An isoleucine near the end of a helix, just past two arginines, marks the site that an antibody Fv addresses on a STAS domain-containing protein from Nocardioides. A second helix and adjoining loops complete the surface. All structures and binding effects described here are computed, with each design judged by the interface of its predicted complex and none by measurement.

Target sequence: MQERPLSSAYDPDTRTLAFSGTVDETSLDVFRADIAAAGTPVVIDLSDVDYFPSVAIAALIGATRSDDGSASSELLAAEGTVAQRVLRICGLPHRTS

Starting Fv: VH: DVQLQESGPSLVKPSQTLSLTCSVTGDSITDDAWSWIRKFPGNRLEYMGYVDDEGNSFYNPSLKSRISITRDTSKNQYYLDLNSVTTEDTATYYCANRAGDYWGQGTLVTVSA VL: DIVLTQSPATLSVTPGNSVSLSCRASQSIGGALHWYQQKSHESPRLLIKYVDMKMSGIPSRFRGRGRGTRFRLSINSVETEDFGMYFCQQLYNDPVTFGGGTKLEIK

Computed backbone of the complex, before any changes:
């Protein structure tokens, strides 16, 4: 099966940063950078991610909290998708769709 | 409520295989990832490995040549096999889900001639 | 492997006083850190996941903080039921590893 490279798209109307493709060791820095560039608060939608290793969880933890406890980003992953299962097994709160 | 229960021998001779069962009630094992963790004398914890929700197993490299973690979804059980044990494998063995929400009570296994 | 160093190894405290337990990682683990309590003859109990997310039923006197490589568990006004072992655990990289533990004991 052909791997899709990691890409993201930001929708300002919904404040949603949607990722697609593969999060792995080669794309993890880009994954972090795209999250940082979107700012907070933002919905990080992982529903179209093809591969999501548990090491990527650390990148998401910073995005879901702010230092002062104010508004922080949310995680969204469609039920039964690759990223949703990893989030569930690792116990990281998220919305499903 | 999800409950986990370890079962198996409390005494194993060196060079034998240590075989343990974890029985899970209150949820299907196909909905989570399931771990084995052990606590040595002296309070050191070691994460041994897990079997994920698709049946794929992942092992601590320190044990990789000796360990097998498998499951039987029809019995709602998962298993630890640890080959070629030595007295250094004496520990309390725990089953737990990977996220750490649910733990069994633990079973002490002594490896002694 | 990521090494977690917990300090102090033993912490003696009079009930009613507050304590802070330290966990330091050998490399950045972001916030992929859990805290467990284990009392004598019991299974480990997950207190706090991902640095500061308290599990249901955990008293408000427990508080976690930190990120990157430095993490702390605070217990305000220690109660007699709090004595036992405390372990940190990282889930950033496989293999999952635990700290060596801090024994909280009565002074």
């Amino acid at each position: 099966m052909q791997e899709r490279p990691l890409s993201s798209a930001y929708d300002p109307d919904t404040r949603t940063l949607a990722f697609s493709g593969t999060v792995d060791e080669t794309s993890l820095d880009v994954f972090r950078a795209d999250i940082a560039a979107a700012g907070t608060p933002v919905v990080i939608d992982l529903s179209d991610v093809d591969y999501f290793p548990s090491v990527a969880i650390a990148a998401l933890i910073g995005a879901t909290r702010s230092d002062d406890g104010s508004a922080s980003s949310e995680l969204l992953a469609a039920e039964g998708t690759v990223a949703q299962r990893v989030l569930r097994i690792c116990g990281l709160p998220h919305r499903t769709s | 409520d999800v409950q986990l229960q370890e079962s198996g021998p409390s005494l194993v001779k060196p060079s034998q295989t240590l075989s343990l069962t974890c029985s899970v009630t209150g949820d299907s094992i196909t909905d989570d990832a399931w771990s084995w963790i052990r606590k040595f004398p002296g309070n050191r914890l070691e994460y041994m490995g897990y079997v994920d929700d698709e049946g794929n197993s992942f092992y601590n490299p320190s044990l990789k040549s000796r360990i097998s973690i498998t499951r039987d979804t029809s019995k709602n059980q998962y298993y630890l096999d640890l080959n070629s044990v030595t007295t250094e494998d004496t520990a309390t063995y725990y089953c737990a889900n990977r996220a750490g929400d649910y733990w069994g009570q633990g079973t002490l296994v002594t490896v002694s001639a | 492997d990521i090494v977690l160093t917990q300090s102090p190894a033993t912490l003696s405290v009079t009930p009613g006083n507050s304590v802070s337990l330290s966990c330091r990682a050998s490399q950045s683990i972001g916030g992929a850190l859990h805290w467990y309590q284990q009392k004598s003859h019991e299974s480990p109990r997950l207190l706090i996941k991902y640095v500061d997310m308290k599990m249901s039923g955990i008293p408000s006197r427990f508080r976690g903080r930190g990120r990157g490589t430095r993490f702390r568990l605070s217990i305000n006004s220690v109660e007699t039921e709090d004595f036992g072992m405390y372990f940190c655990q990282q889930l950033y990289n496989d293999p999952v590893t635990f700290g060596g533990g801090t024994k909280l004991e009565i002074k």

Residues are numbered sequentially along each chain. In the starting model, VH meets the isoleucine, target I89, through A33, D53 and R98, while VH D53 and E54 form salt bridges with target R88 and R85, respectively. VL Y50 lies against target I57, I61, C90 and L92, and VL K49 and Y50 hydrogen-bond to the backbone of target G91 and C90, respectively. Each mutant is compared with the parent sequence, meaning the best design up to that point.

The first mutant combines VH A99→G in CDR-H3 with VL D52→N in CDR-L2. VH A99 grazes target I89, C90 and G91, and VL D52 forms a salt bridge with target R65. The pair scores below the parent sequence and is dropped. No reliable complex emerges, so there are no new contacts to inspect. Glycine may loosen CDR-H3, but its effect cannot be separated from that of the asparagine.

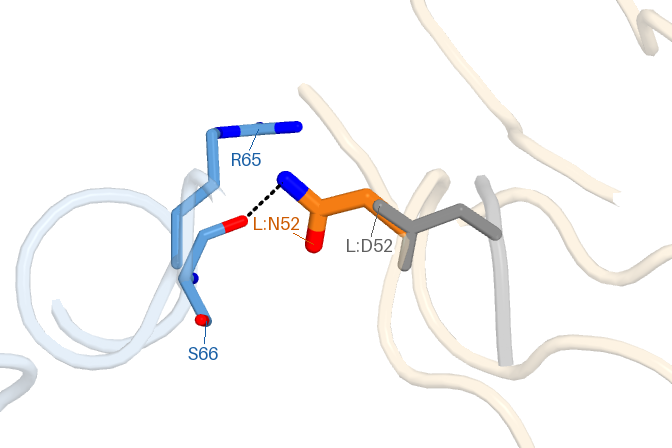
VL D52→N is shown near target R65 and S66, with the old side chain in gray, the new one in orange and target residues in blue. The close-ups each come from a single predicted structure, whose polar contacts are dashed; only those that persist from model to model count as bonds in the text.

VL G30→E adds an acidic side chain to CDR-L1, where the glycine only brushes target A58. This mutation is predicted to improve binding and enters the parent sequence. The glutamate packs against A58 and forms a salt bridge with target R32. Elsewhere, VH D53 gains contact with target R85, VH R98 loses its packing on target I89, and VL R67 comes close to the like-charged target R65. The benefit probably comes from reaching a positive charge that glycine leaves unpaired.

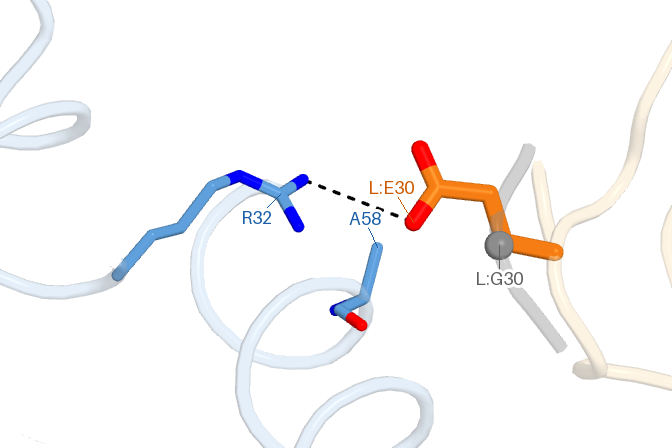
VL G30→E is shown with target R32 and A58.

The next mutant carries VH D31→Y and VL E30→W. VH D31, in CDR-H1, has a backbone hydrogen bond with target R88, and VL E30 holds the salt bridge to target R32. Together the mutations are expected to hurt, and neither is kept. The tyrosine preserves the backbone bond, the tryptophan rests on target R32 and A58, and VL Y92 picks up target V55. Aromatic packing may be a poor substitute for charge pairing at R32, although the VH mutation could also contribute.

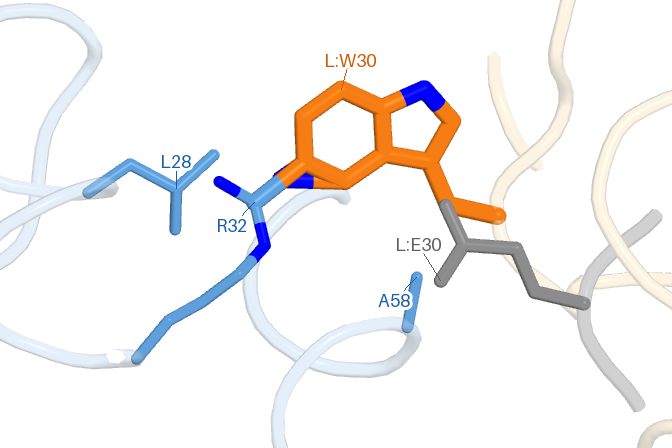
VL E30→W is shown with target L28, R32 and A58.

VH E54→Y alters a CDR-H2 residue that, in the current parent, makes only marginal contact with target R85. The mutant scores about level with the parent sequence, which is retained. The tyrosine packs against R85, while VL R67 loses both its salt bridge with target D67 and its unfavorable proximity to target R65. These changes may offset one another, or VH position 54 may be too peripheral to matter.

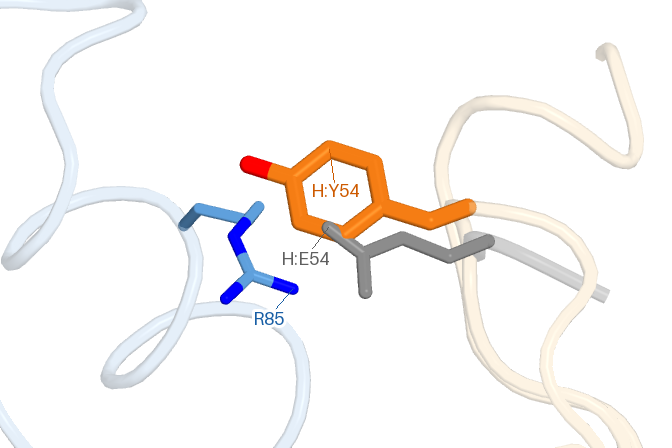
VH E54→Y is shown beside target R85.

VL G31→P, Y50→S and M53→L are introduced together. VL G31 lightly touches target I61. VL Y50 packs against target I61, G91 and L92 and hydrogen-bonds to the C90 backbone, while VL M53 covers target L92 and P93. The combination is predicted to impair binding severely and is discarded. The Fv is no longer placed with confidence. Serine can neither fill the ring's space nor match its reach, a plausible cause, but proline could also distort CDR-L1 and the leucine's role is unresolved.

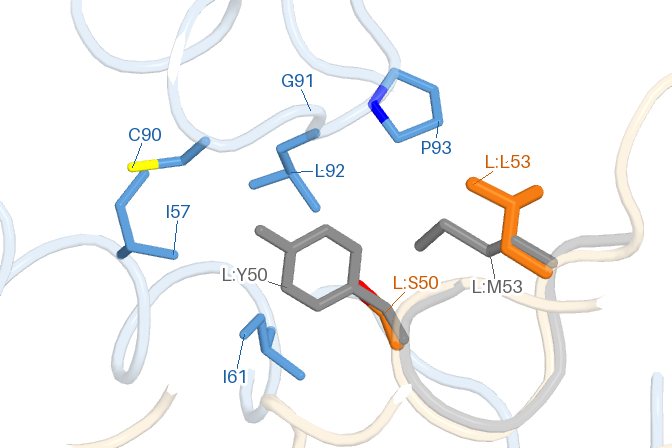
VL Y50→S and M53→L are laid onto the parent's pose, with target I57, I61, C90, G91, L92 and P93.

Another mutant pairs VH A33→Y with VL Y92→N in CDR-L3. The alanine packs against target I89 and the original tyrosine against target A58. It scores below the parent sequence and is not carried forward. VH Y33 still contacts I89, but VL N92 scarcely reaches A58. VH D53 loses its packing on target R85 and its salt bridge with target R88, while VH T30 and D31 make new polar contacts with R85. The larger ring may displace neighboring VH contacts, and reduced coverage of A58 is an equally possible cost.

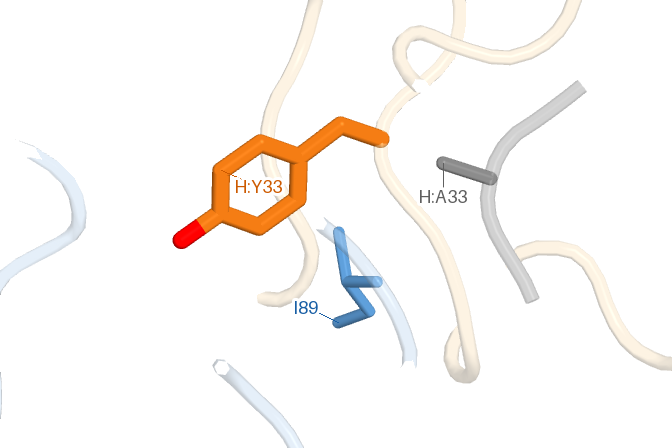
VH A33→Y is shown against target I89.

VH R98→Y in CDR-H3 is tested with VL D52→S. The arginine now only skims target I89 and C90, and the aspartate is still paired with target R65. Predicted binding improves, and both mutations join the parent sequence. VH Y98 packs against I89, whereas VL S52 makes just glancing contact with target R65 and S66. The salt bridge from VH D53 to target R88 also disappears. An uncharged ring plausibly suits a hydrophobic patch beside arginines better than another arginine does. Credit cannot be divided between the mutations, but the R65 salt bridge appears dispensable in this combination.

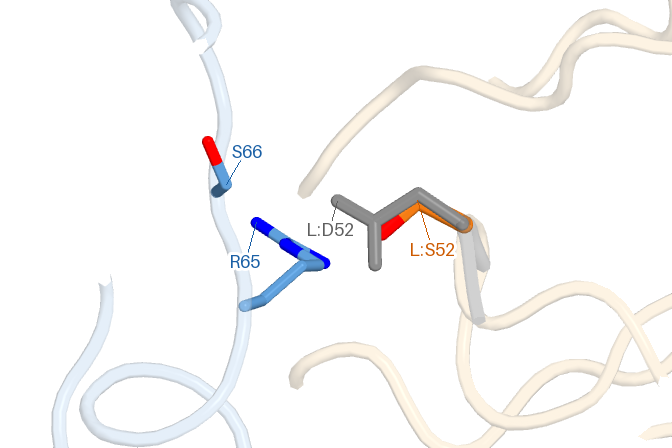
VL D52→S is shown near target R65 and S66.

VH Y98→V replaces the ring lying on target I89 with a short, branched side chain. The change is expected to hurt, so the tyrosine stays. Valine still packs against I89, and VL Y92 gains contact with target A58, but VL K49 loses its packing on target G91. Since this is a single mutation, it suggests that hydrophobicity alone is insufficient here and that the ring's size or reach matters.

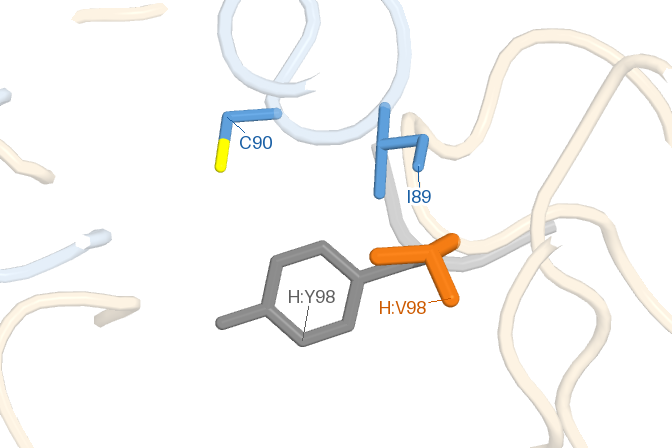
VH Y98→V is shown with target I89 and C90.

The following mutant contains VH D53→F, VH Y98→Q and VL K49→P. VH D53 forms a salt bridge with target R85 and packs against R85 and I89, and VH Y98 also sits on I89. VL K49, a framework residue, hydrogen-bonds to the backbone of target G91 and packs against G91 and P93. This mutant scores far below the parent sequence and is set aside. Its binding mode cannot be modelled reliably. Removing a charge pair, an aromatic contact and a hydrogen-bond donor at once probably undermines both chains' hold, with no one mutation identifiable as the cause.

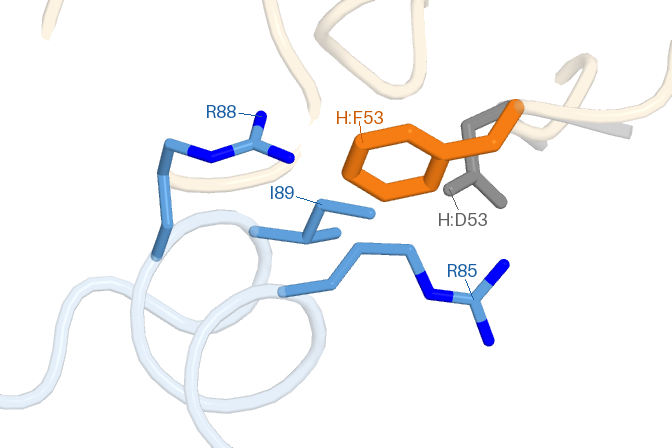
VH D53→F is superimposed on the parent's pose, with target R85, R88 and I89.

VL A32→I enlarges a CDR-L1 residue that has slight contact with target I61. Predicted binding is essentially unchanged, and the alanine remains. The isoleucine packs against target A58, while a backbone hydrogen bond between VL G66 and target R65 is lost. The position appears to accommodate extra bulk without a net benefit.

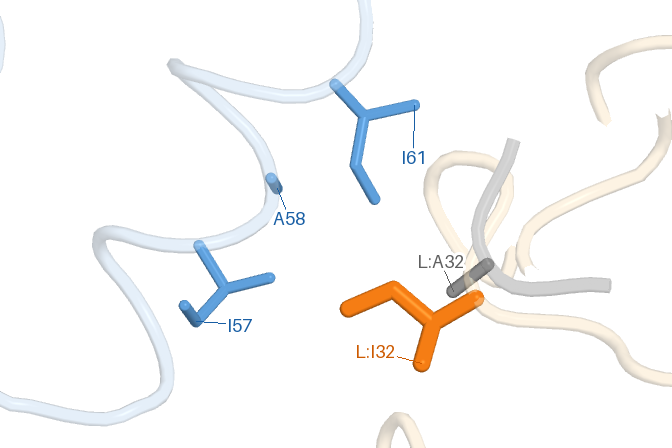
VL A32→I is shown with target I57, A58 and I61.

VH D31→N, E54→Y and D101→A together remove three negative charges. VH D31 has its backbone hydrogen bond with target R88, while VH E54 and the CDR-H3 residue D101 have no persistent target contact. The mutant scores above the parent sequence and replaces it, with all three mutations retained. VH N31 keeps the backbone bond, and VH Y54 and A101 have no lasting contact either. The only gain is packing of VL Y92 on target A58. The contacts do not readily explain the result, which may reflect an indirect effect on loop conformation.

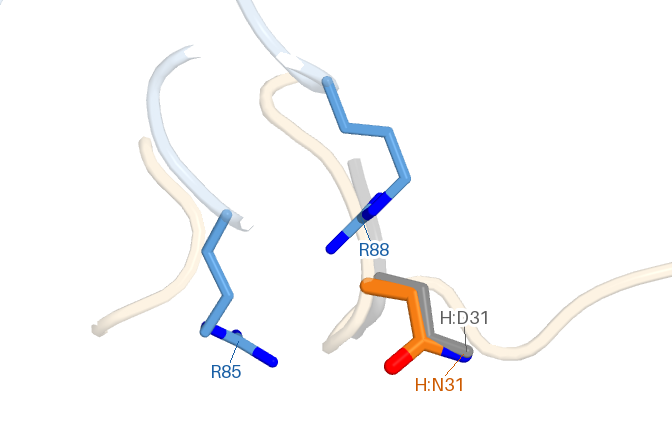
VH D31→N is shown with target R85 and R88.

VH N31→D restores the aspartate at the position that hydrogen-bonds through the backbone with target R88. The reversion is expected neither to help nor to hurt, and the parent sequence keeps its asparagine. The bond persists, consistent with an interaction indifferent to side-chain charge. The preceding gain therefore more likely involves VH Y54, A101 or both, and the tyrosine alone was neutral in an earlier parent.

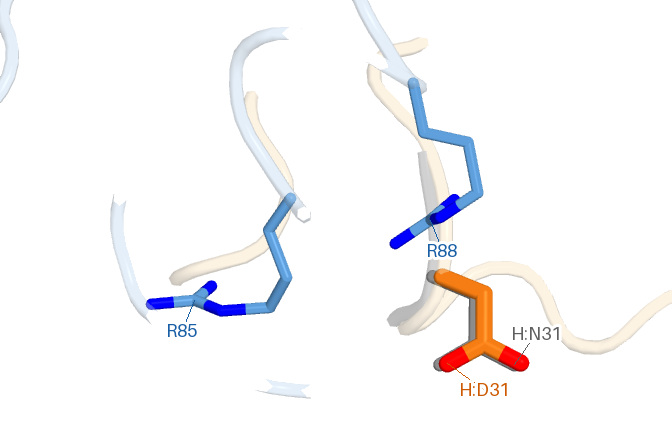
VH N31→D is shown with target R85 and R88.

VL G31→L is combined with VL V51→A in CDR-L2. The glycine lies at the margin of target I61, and the valine packs against target R65. These mutations are predicted to impair binding and are not adopted. The leucine packs on I61, but the alanine loses steady contact with the target and VL M53 loses its packing on target T64. VL S52 gains a hydrogen bond to R65, which VL R67 also approaches with its like charge. Crowding by the leucine, loss of the valine's packing or both may outweigh the added contacts.

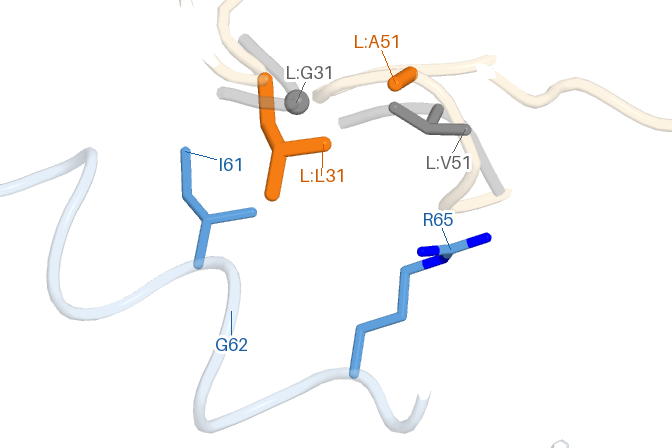
VL G31→L and V51→A are shown with target I61, G62 and R65.

A further mutant carries VH N31→Q, VL G31→Y and VL Y50→F. VH N31 has the backbone bond with target R88, and VL G31 grazes target I61. VL Y50 packs against target I57, I61, C90 and L92 and hydrogen-bonds to the C90 backbone. The result scores below the parent sequence, which stands. VH Q31 keeps its backbone bond and adds a hydrogen bond to target R85, VL Y31 spreads over target I61, G62 and R65, and VL S52 bonds to R65. However, VL F50 retains only I61 and L92, and VL E30 loses its packing on target A58. The missing hydroxyl is a likely cost, though bulk at VL position 31 may also shift the fit.

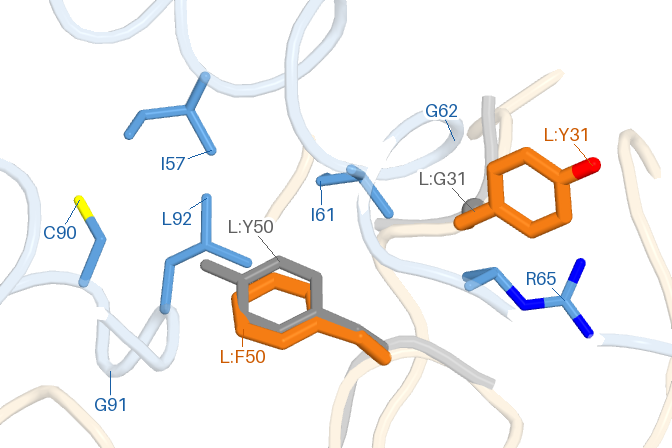
VL Y50→F and G31→Y are shown with target I57, I61, G62, R65, C90, G91 and L92.

VH D53→N is tested alongside VL G31→R and Y50→N. VH D53 pairs with target R85 and packs on I89, VL G31 sits lightly against target I61, and VL Y50 makes the same packing contacts and hydrogen bond as before. The set is expected to hurt substantially and is rejected. No dependable pose is obtained. Loss of the salt bridge and the ring, together with a new positive charge near target R65, could each contribute.

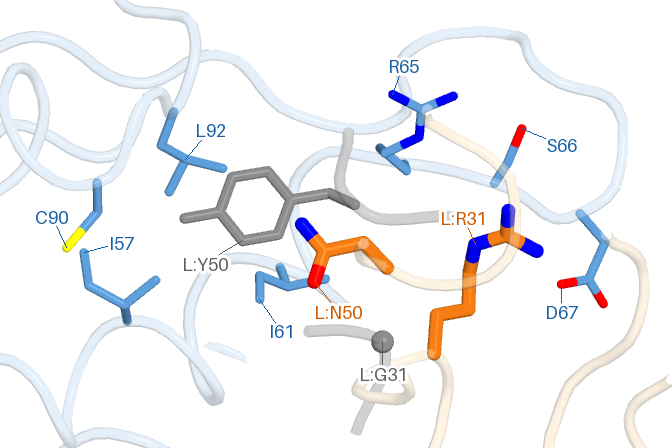
VL Y50→N and G31→R are laid onto the parent's pose, with target I57, I61, R65, S66, D67, C90 and L92.

The best design overall carries VH D31→N, E54→Y, R98→Y and D101→A with VL G30→E and D52→S. It scores far above the starting Fv, although its predicted interface is only moderately confident.

Final Fv: VH: DVQLQESGPSLVKPSQTLSLTCSVTGDSITNDAWSWIRKFPGNRLEYMGYVDDYGNSFYNPSLKSRISITRDTSKNQYYLDLNSVTTEDTATYYCANYAGAYWGQGTLVTVSA VL: DIVLTQSPATLSVTPGNSVSLSCRASQSIEGALHWYQQKSHESPRLLIKYVSMKMSGIPSRFRGRGRGTRFRLSINSVETEDFGMYFCQQLYNDPVTFGGGTKLEIK

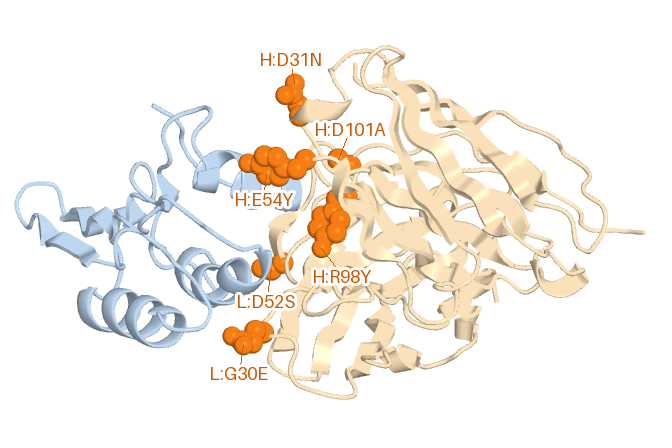
The whole final complex is shown with the target in pale blue, the Fv in pale orange and side chains that differ from the start as orange spheres.

For this target, the predictions favor aromatic packing on the hydrophobic surface and acidic side chains placed against particular arginines. The clearest preferences, each supported by a single mutation, are glutamate over glycine at VL 30, opposite target R32, and tyrosine over valine at VH 98, over target I89 and C90. The models also support keeping VL Y50, whose ring covers target I57, I61 and L92 and whose hydroxyl reaches the C90 backbone, along with VL K49 as a donor to target G91 and VH D53 as a partner for target R85. Evidence for these three comes only from combined mutations, as does that for keeping VL V51 on target R65, VL Y92 on target A58 and a small residue at VH 33.

Negative charge is not needed everywhere: VH 31 accepts aspartate or asparagine, and the best design has no acid at VH 54, VH 101 or VL 52. The predictions argue against removing the aromatic rings, changing several central contacts at once, or replacing VL G31, since every mutant that does so scores lower, albeit with other mutations present. Extra packing at VH 54 or VL 32 alone brings no predicted gain.